A minibinder against a Chloroflexota nucleotidyltransferase family protein

The binder covered a surface formed by a helix, the loop that follows it and neighbouring strands of the target, a nucleotidyltransferase family protein from Chloroflexota. This surface mixed charged and polar side chains with exposed aromatic and aliphatic ones. All structures and binding outcomes described here came from prediction, and none was measured.

Target sequence: MRAKLTLPPAHTQGLKRLVELIPPDKFCWVLTGSAGLRLQGVDLDVHDLDIQTDEQTIYVIEQNLSPFMQVPVHLWESSGMQSLEGKAEIEGIQVELLANLLHKRPNGSWVSFTDFSRRIWVEWDNLQLPVFPLEDEANAYEAMGRTHKVALIRKAIENCAMGRENA

Starting binder, a helical design of 64 residues: MTRAEELIAAMRDAENARDFKRAYRALLVESRLSLLAELRRNGGFREMYQRQIERFRPEFLAAR

This is the structural model for those sequences.
């Protein structure tokens, strides 16, 4: 699909540099958060560049981004969730890394709901960027209790469906 | 003593986030992926790494 909304110039520069450092055809990741959502037509302000990846890949990404890393990749646990997290800065833009997000079940075991086989590709500025479908993003934010963000995502889904009917 | 062993010792002995980060960044740049994978499976390295990260995490987050 083609990108539906633009990014600010600084984020555009940071994202292009990021794609050079960790090409999405060679490294398994998705662009999520405000930037990824905006490229899919969710009308919101862009903050960080949020990268979600898997446990094996996050460490390879960290090595490739080593000159730019500000917070080393580490295990973090809070409020019944566990993940690998790290932070870099590229072209003045914060890049958040997240991998292996696990949710604690009532029985004490941990479960993952992330499925990278569901990645779709957005054409942006002659590049192909991997994202999750908006419905998957809405379900993820709903599970986190982020109801305002879910509403914005649902509105963008509706606008896309109306556009396809009128095309 | 190998270069990697020196850097691991510097990470373990670091007294602040800057020194820890400098040593870890050097380890990342200078080491093969296979060595880094072995270190991440090593219990002693994992415990030291996680302890230092938790110790210095507020400083990492504040240093923007």
């Amino acid at each position: 699909m083609r990108a539906k909304l633009t990014l600010p110039p600084a984020h555009t520069q940071g994202l292009k540099r990021l794609v050079e450092l960790i090409p999405p055809d060679k490294f398994c990741w998705v662009l999520t958060g405000s930037a990824g959502l905006r490229l899919q037509g969710v009308d919101l302000d862009v903050h960080d560049l949020d990268i979600q990846t898997d446990e094996q890949t996050i460490y390879v990404i960290e090595q490739n981004l080593s000159p730019f890393m500000q917070v080393p990749v580490h295990l973090w646990e809070s409020s019944g969730m566990q993940s690998l997290e790290g932070k870099a800065e590229i072209e003045g833009i914060q890049v958040e890394l997240l991998a292996n997000l696990l949710h604690k079940r009532p029985n004490g075991s941990w479960v993952s709901f992330t499925d990278f086989s569901r990645r779709i590709w957005v054409e942006w500025d002659n590049l192909q960027l991997p994202v999750f479908p908006l419905e998957d993003e809405a379900n993820a934010y709903e599970a986190m209790g982020r109801t305002h963000k879910v509403a914005l995502i649902r509105k963008a889904i509706e606008n896309c469906a109306m556009g396809r009917e009128n095309a | 003593m190998t270069r990697a062993e020196e850097l691991i010792a510097a990470m373990r002995d670091a007294e602040n986030a800057r020194d820890f980060k400098r040593a870890y960044r050097a380890l990342l740049v200078e080491s093969r992926l296979s060595l880094l994978a072995e270190l991440r499976r090593n219990g002693g390295f994992r415990e030291m790494y996680q302890r230092q990260i938790e110790r210095f995490r507020p400083e990492f987050l504040a240093a923007r």

Each mutant carried several swaps in the binder and was compared with the current lead, initially the starting design.

The first mutant combined R25W and R40E. Arg25, in the binder's second helix, had hydrogen-bonded to the backbone of target Ser66 and Met69, while Arg40, in the third, had met target Tyr59 and formed a salt bridge with Glu62. The predicted effect on affinity was severely detrimental. No reliable complex emerged, perhaps because tryptophan could not reproduce arginine's hydrogen bonds or because glutamate faced a like charge.

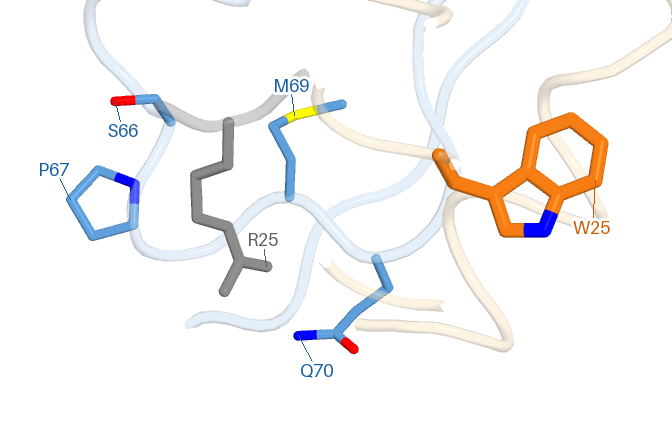
R25W overlaid on the earlier pose near target Ser66, Pro67 and Met69, with the old side chain gray, the new one orange and target residues blue. Only one of the repeated predictions is pictured each time, with dashes for its possible hydrogen bonds; the text goes by what most predictions agree on, which may be fewer bonds.

L33E and Q50R came next. The binder's loop residue Leu33 had rested against target Val60 and Gln63, and Gln50, in its fourth helix, had hydrogen-bonded to the backbone of target Leu75. Computationally, this mutant bound far less favorably than the current lead. Its placement was uncertain, and either new charge may have suited these uncharged partners poorly.

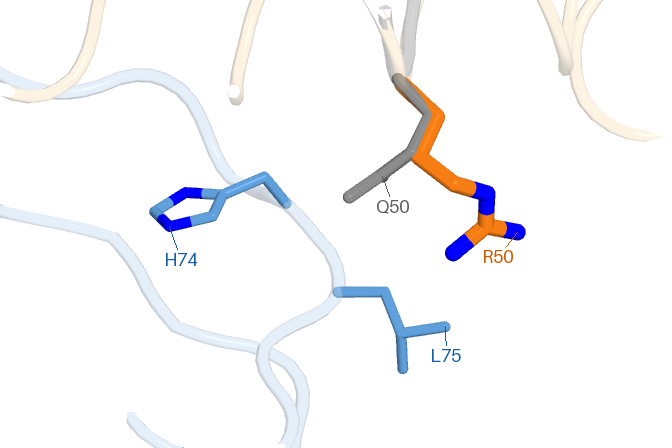
Q50R overlaid on the earlier pose beside target His74 and Leu75.

K21Q, Y24L and R25H altered the second helix together. Lys21 had touched target Gln70, Tyr24 had hydrogen-bonded to target Glu62 and lain against Pro72, and Arg25 had bonded to the target backbone. The modelled interface was plausibly much less stable. No dependable binding mode remained, possibly because leucine lacked the hydroxyl and histidine the reach of their predecessors.

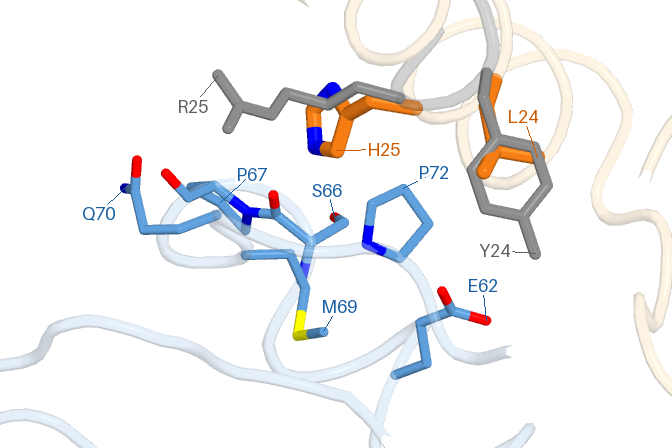
R25H and Y24L overlaid on the earlier pose near target Glu62, Ser66, Met69 and Pro72.

L28Q was paired with R57V. Leu28, in the second helix, had lain across target Glu62 and Ser66. Arg57, in the fourth, had engaged target His74 and Trp76 and formed a salt bridge with Glu85. Predicted affinity moved sharply downward. The binder could not be placed with confidence, presumably having given up nonpolar packing at one site and polar contacts at the other.

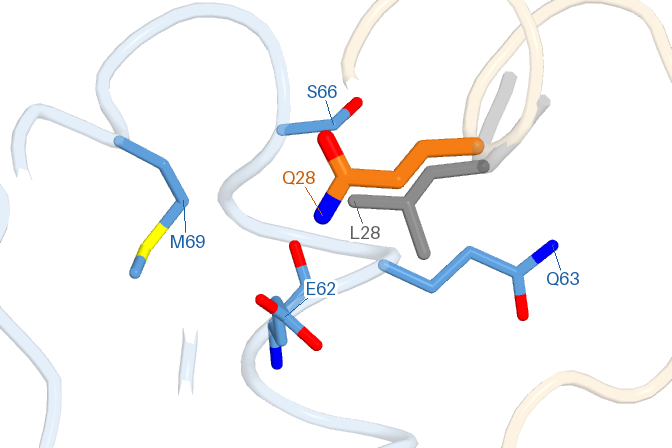
L28Q overlaid on the earlier pose among target Glu62, Gln63, Ser66 and Met69.

E15R and V29A replaced a loop glutamate with no steady partner and a second-helix valine that only grazed target Ser66. Predicted binding went up substantially, and this mutant became the current lead. Neither new residue held a steady contact, but binder Leu36 and Leu39 now met target Tyr59, and binder Tyr24 reached Met69. Binder Arg25 lost its contacts with target Ser66 and Pro67, and Ser31 its backbone bond to target Gln63. A shift toward nonpolar packing may have helped, although neither swap's own contacts explained the gain.

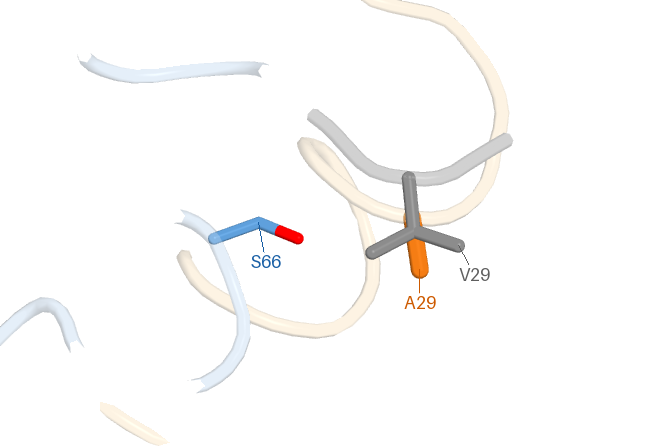
V29A beside target Ser66.

L36W and Q50W followed. Leu36, in the third helix, had leaned on target Tyr59, and Gln50 had bonded to the backbone of target Leu75. The expected effect on affinity was strongly detrimental. The prediction settled on no credible complex, suggesting that at least one site could not accommodate a bulky indole.

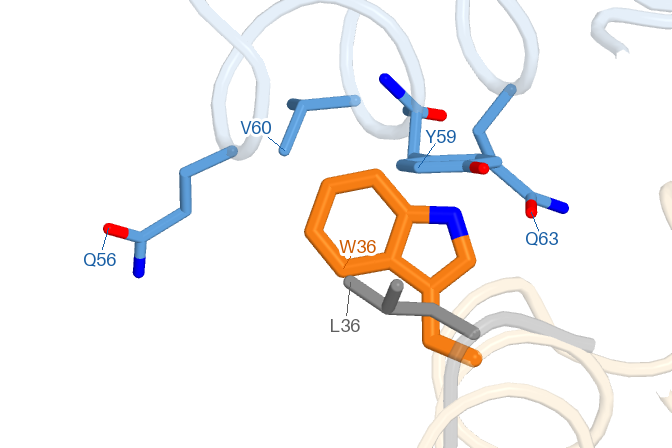
L36W overlaid on the earlier pose near target Gln56, Tyr59, Val60 and Gln63.

L36M and R57V revisited the leucine beside target Tyr59 and the arginine spanning target His74, Trp76 and Glu85. In the calculations, this mutant bound much less favorably than the current lead. Met36 touched target Gln56 instead of Tyr59, Val57 made only packing contacts with target Val71 and His74, and binder Gln50 lost its backbone partner. Both mutants containing R57V had thus fared badly, hinting that valine was too short here, though it was never tested alone.

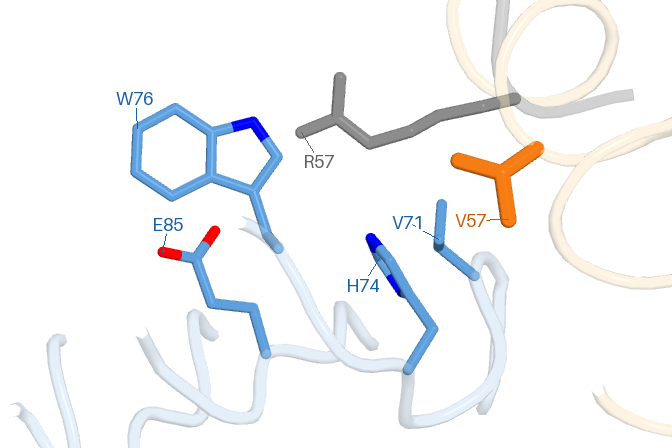
R57V with target Val71, His74, Trp76 and Glu85.

F60V and L61R changed neighbours in the fourth helix. Phe60 had covered target Val71 and Pro72, while Leu61 had brushed target Val71 and Lys87. The predicted interface was plausibly far less stable. Val60 held no steady contact, Arg61 only skimmed target His74, Trp76 and Glu85, and binder Arg57 lost its salt bridge. Valine was probably too small to cover the nonpolar loop as the ring had done.

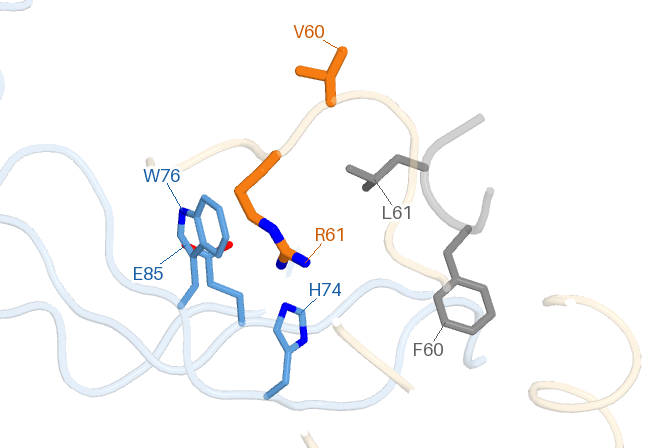
F60V and L61R near target His74, Trp76 and Glu85, with the old binder overlaid on the new pose.

K21V, S31T and A63I were introduced together. Lys21 had by then been hydrogen-bonded to target Gln70, whereas the binder's loop residues Ser31 and Ala63 had no steady partners. Computed affinity moved upward, and all three swaps entered the current lead. Val21 and the unchanged Phe20 now met target Pro72, and Thr31 lightly touched target Gln63. Ile63 lay against target Gln70, and its backbone bonded to Lys87. Added nonpolar coverage of the target loop apparently outweighed the loss of the bond from binder Gln50 and of the His74 packing and Glu85 salt bridge made by binder Arg57.

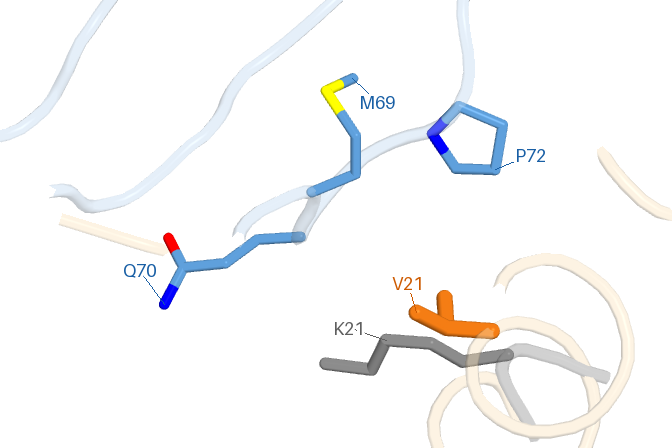
K21V near target Met69, Gln70 and Pro72.

R25K and L35F replaced the arginine bonded to the backbone of target Met69 and a third-helix leucine resting on target Tyr59. Predicted binding went down. Lys25 touched target Pro67 and bonded to its backbone instead, while Phe35 still met Tyr59. The relocated hydrogen bond may have been less suitable, but the larger ring could equally have been responsible.

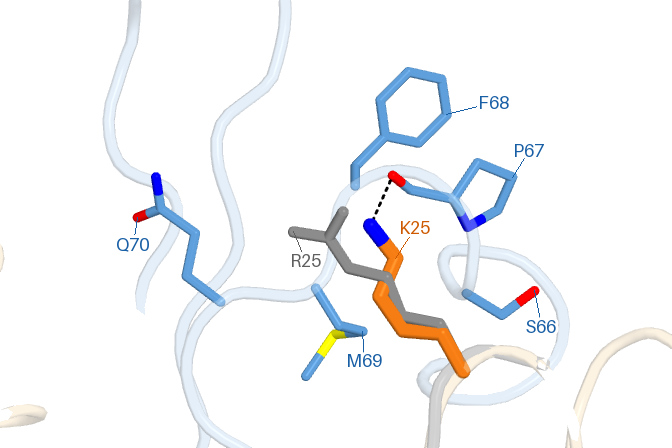
R25K beside target Ser66, Pro67, Phe68 and Met69.

F20K, R40M and Y49E spanned three binder helices. Phe20 had touched target Pro72, Arg40 had now been paired with target Glu55, and Tyr49 had hydrogen-bonded to the backbone of target Val73. The computed effect on affinity was highly detrimental. No trustworthy arrangement was found, perhaps because charges had replaced two rings near the nonpolar loop while a salt bridge was also removed.

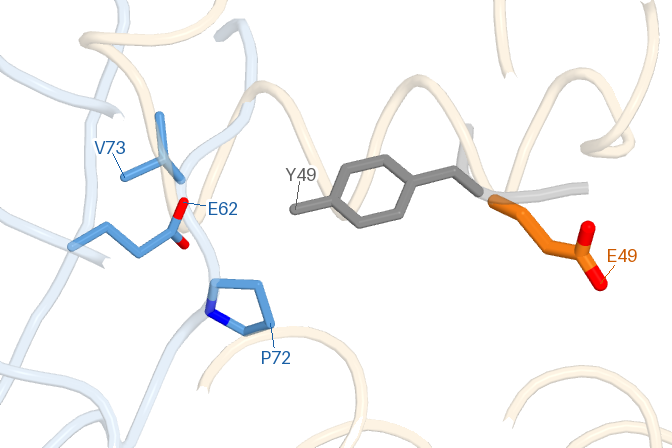
Y49E overlaid on the earlier pose near target Glu62, Pro72 and Val73.

R18E and A37D affected residues of the second and third helices that had no steady contact with the target. Computationally, this mutant bound more favorably than the current lead and replaced it. Neither acid gained a partner, and binder Leu36 lost a contact with target Gln56, so the contacts did not account for the improvement.

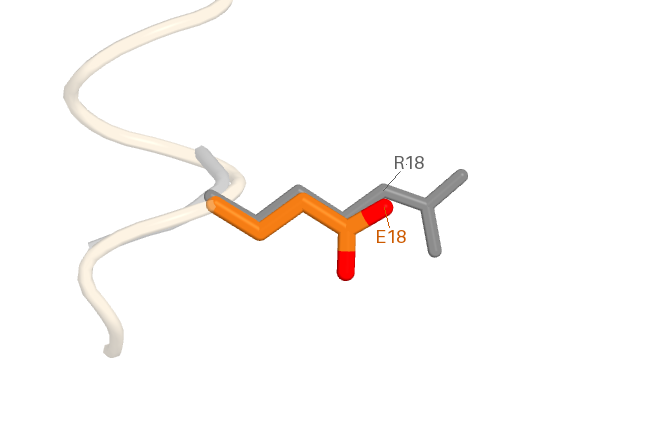
R18E, with no target residue close enough to be drawn.

R25Q, A29R and L33F formed the next mutant. Arg25 had touched target Pro67 and bonded to the Met69 backbone, while Ala29 and Leu33 had only grazed target Ser66 and Gln63, respectively. The modelled interface was plausibly about as stable as before, and the current lead was retained. Gln25 preserved both interactions, Arg29 and Phe33 stayed marginal, and binder Leu36 regained target Gln56. The backbone bond therefore seemed to matter more than a positive charge at position 25.

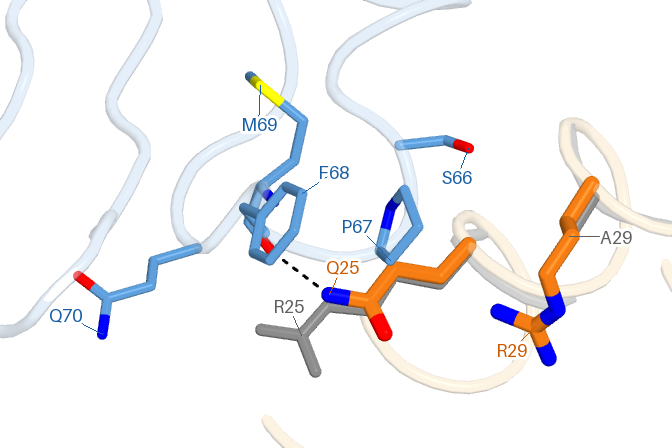
R25Q and A29R near target Ser66, Pro67 and Met69.

F20I, Y24F and L35F exchanged one set of largely nonpolar side chains for another. Phe20 had met target Pro72, Tyr24 had bonded to target Glu62 while touching Met69 and Pro72, and Leu35 had skimmed target Tyr59 and Glu62. Expected affinity moved steeply downward. The complex was no longer well defined. Since L35F had earlier been compatible with a defined complex, suspicion fell mainly on the lost ring at 20 or hydroxyl at 24.

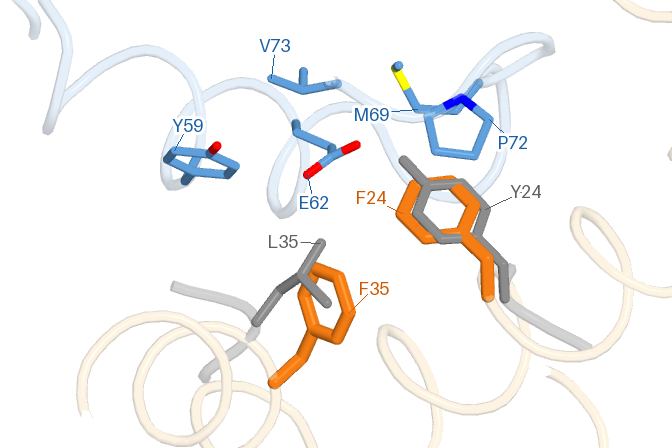
Y24F and L35F near target Tyr59, Glu62, Met69 and Pro72.

V21A, Y24F and R57N were also combined. Val21 had touched target Pro72, Tyr24 had bonded to target Glu62, and Arg57 had lain against target Trp76. Predicted binding went down greatly. No convincing placement was obtained, as with every mutant lacking Tyr24. This pointed to its hydroxyl, although the shorter side chains at 21 and 57 may have contributed.

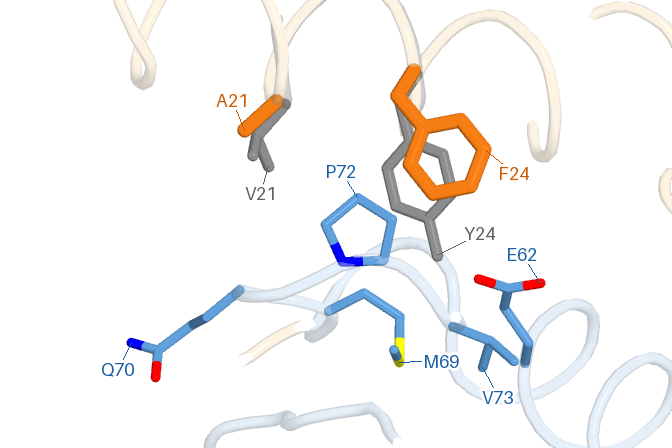
Y24F and V21A overlaid on the earlier pose near target Glu62, Met69 and Pro72.

F20L, A29M and R64P replaced the ring against target Pro72, the alanine near target Ser66, and the terminal arginine, whose backbone had bonded to target Gln94. The predicted effect on affinity was markedly detrimental. Leu20 held no steady contact, Met29 only brushed Ser66, and Pro64 merely grazed target Lys87 and Gln94. Binder Leu36 and Gln50 recovered their contacts with target Gln56 and Leu75, but these apparently did not offset the lost ring contact and terminal bond.

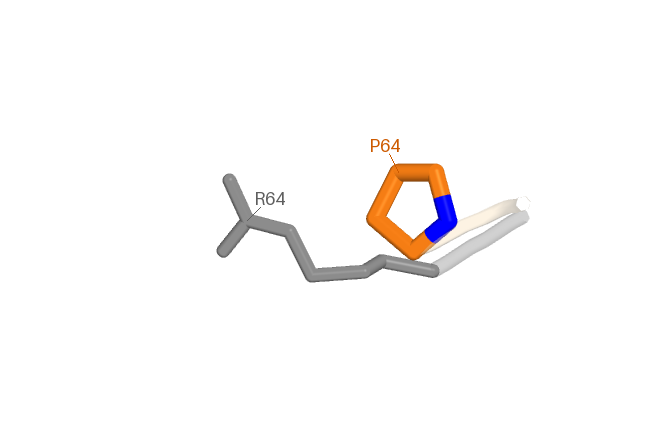
R64P, with no target residue close enough to be drawn.

The best design overall carried E15R, R18E, K21V, V29A, S31T, A37D and A63I. It was predicted to bind far better than the starting design, through a confidently modelled interface.

Final binder: MTRAEELIAAMRDARNAEDFVRAYRALLAETRLSLLDELRRNGGFREMYQRQIERFRPEFLAIR

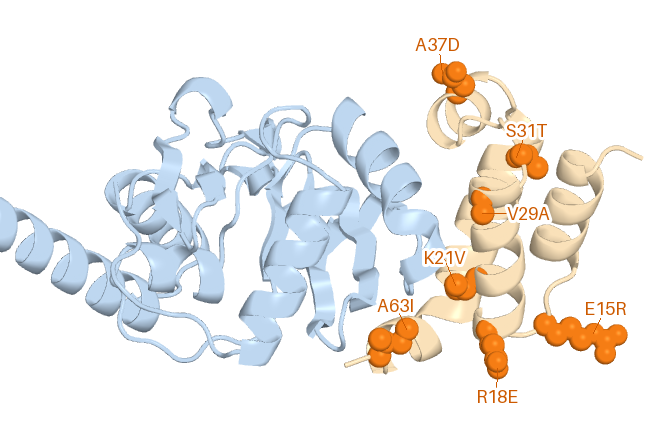
The final complex, with the target pale blue, the binder pale orange and side chains that differ from the start as orange spheres.

The predictions favored a binder that enclosed target Pro72 and its loop with aromatic residues at 20, 24, 49 and 60 and branched nonpolar ones at 21, 53 and 63. Along the target helix, they favored leucine at binder position 28 against Glu62 and Ser66, and at 36 and 39 against Tyr59. The preferred polar anchors were the binder's Tyr24 hydroxyl to target Glu62, Tyr49 to the target Val73 backbone, and arginine or glutamine at 25 to the target Met69 backbone. Binder Arg57 lay against target Trp76, and the binder's terminal backbone bonded to target Lys87 and Gln94. Because no swap was tested alone, these preferences remained inferences. The predictions argued against shrinking or charging the aromatic residues, removing the Tyr24 hydroxyl, shortening Arg57, and placing tryptophan at 25, 36 or 50.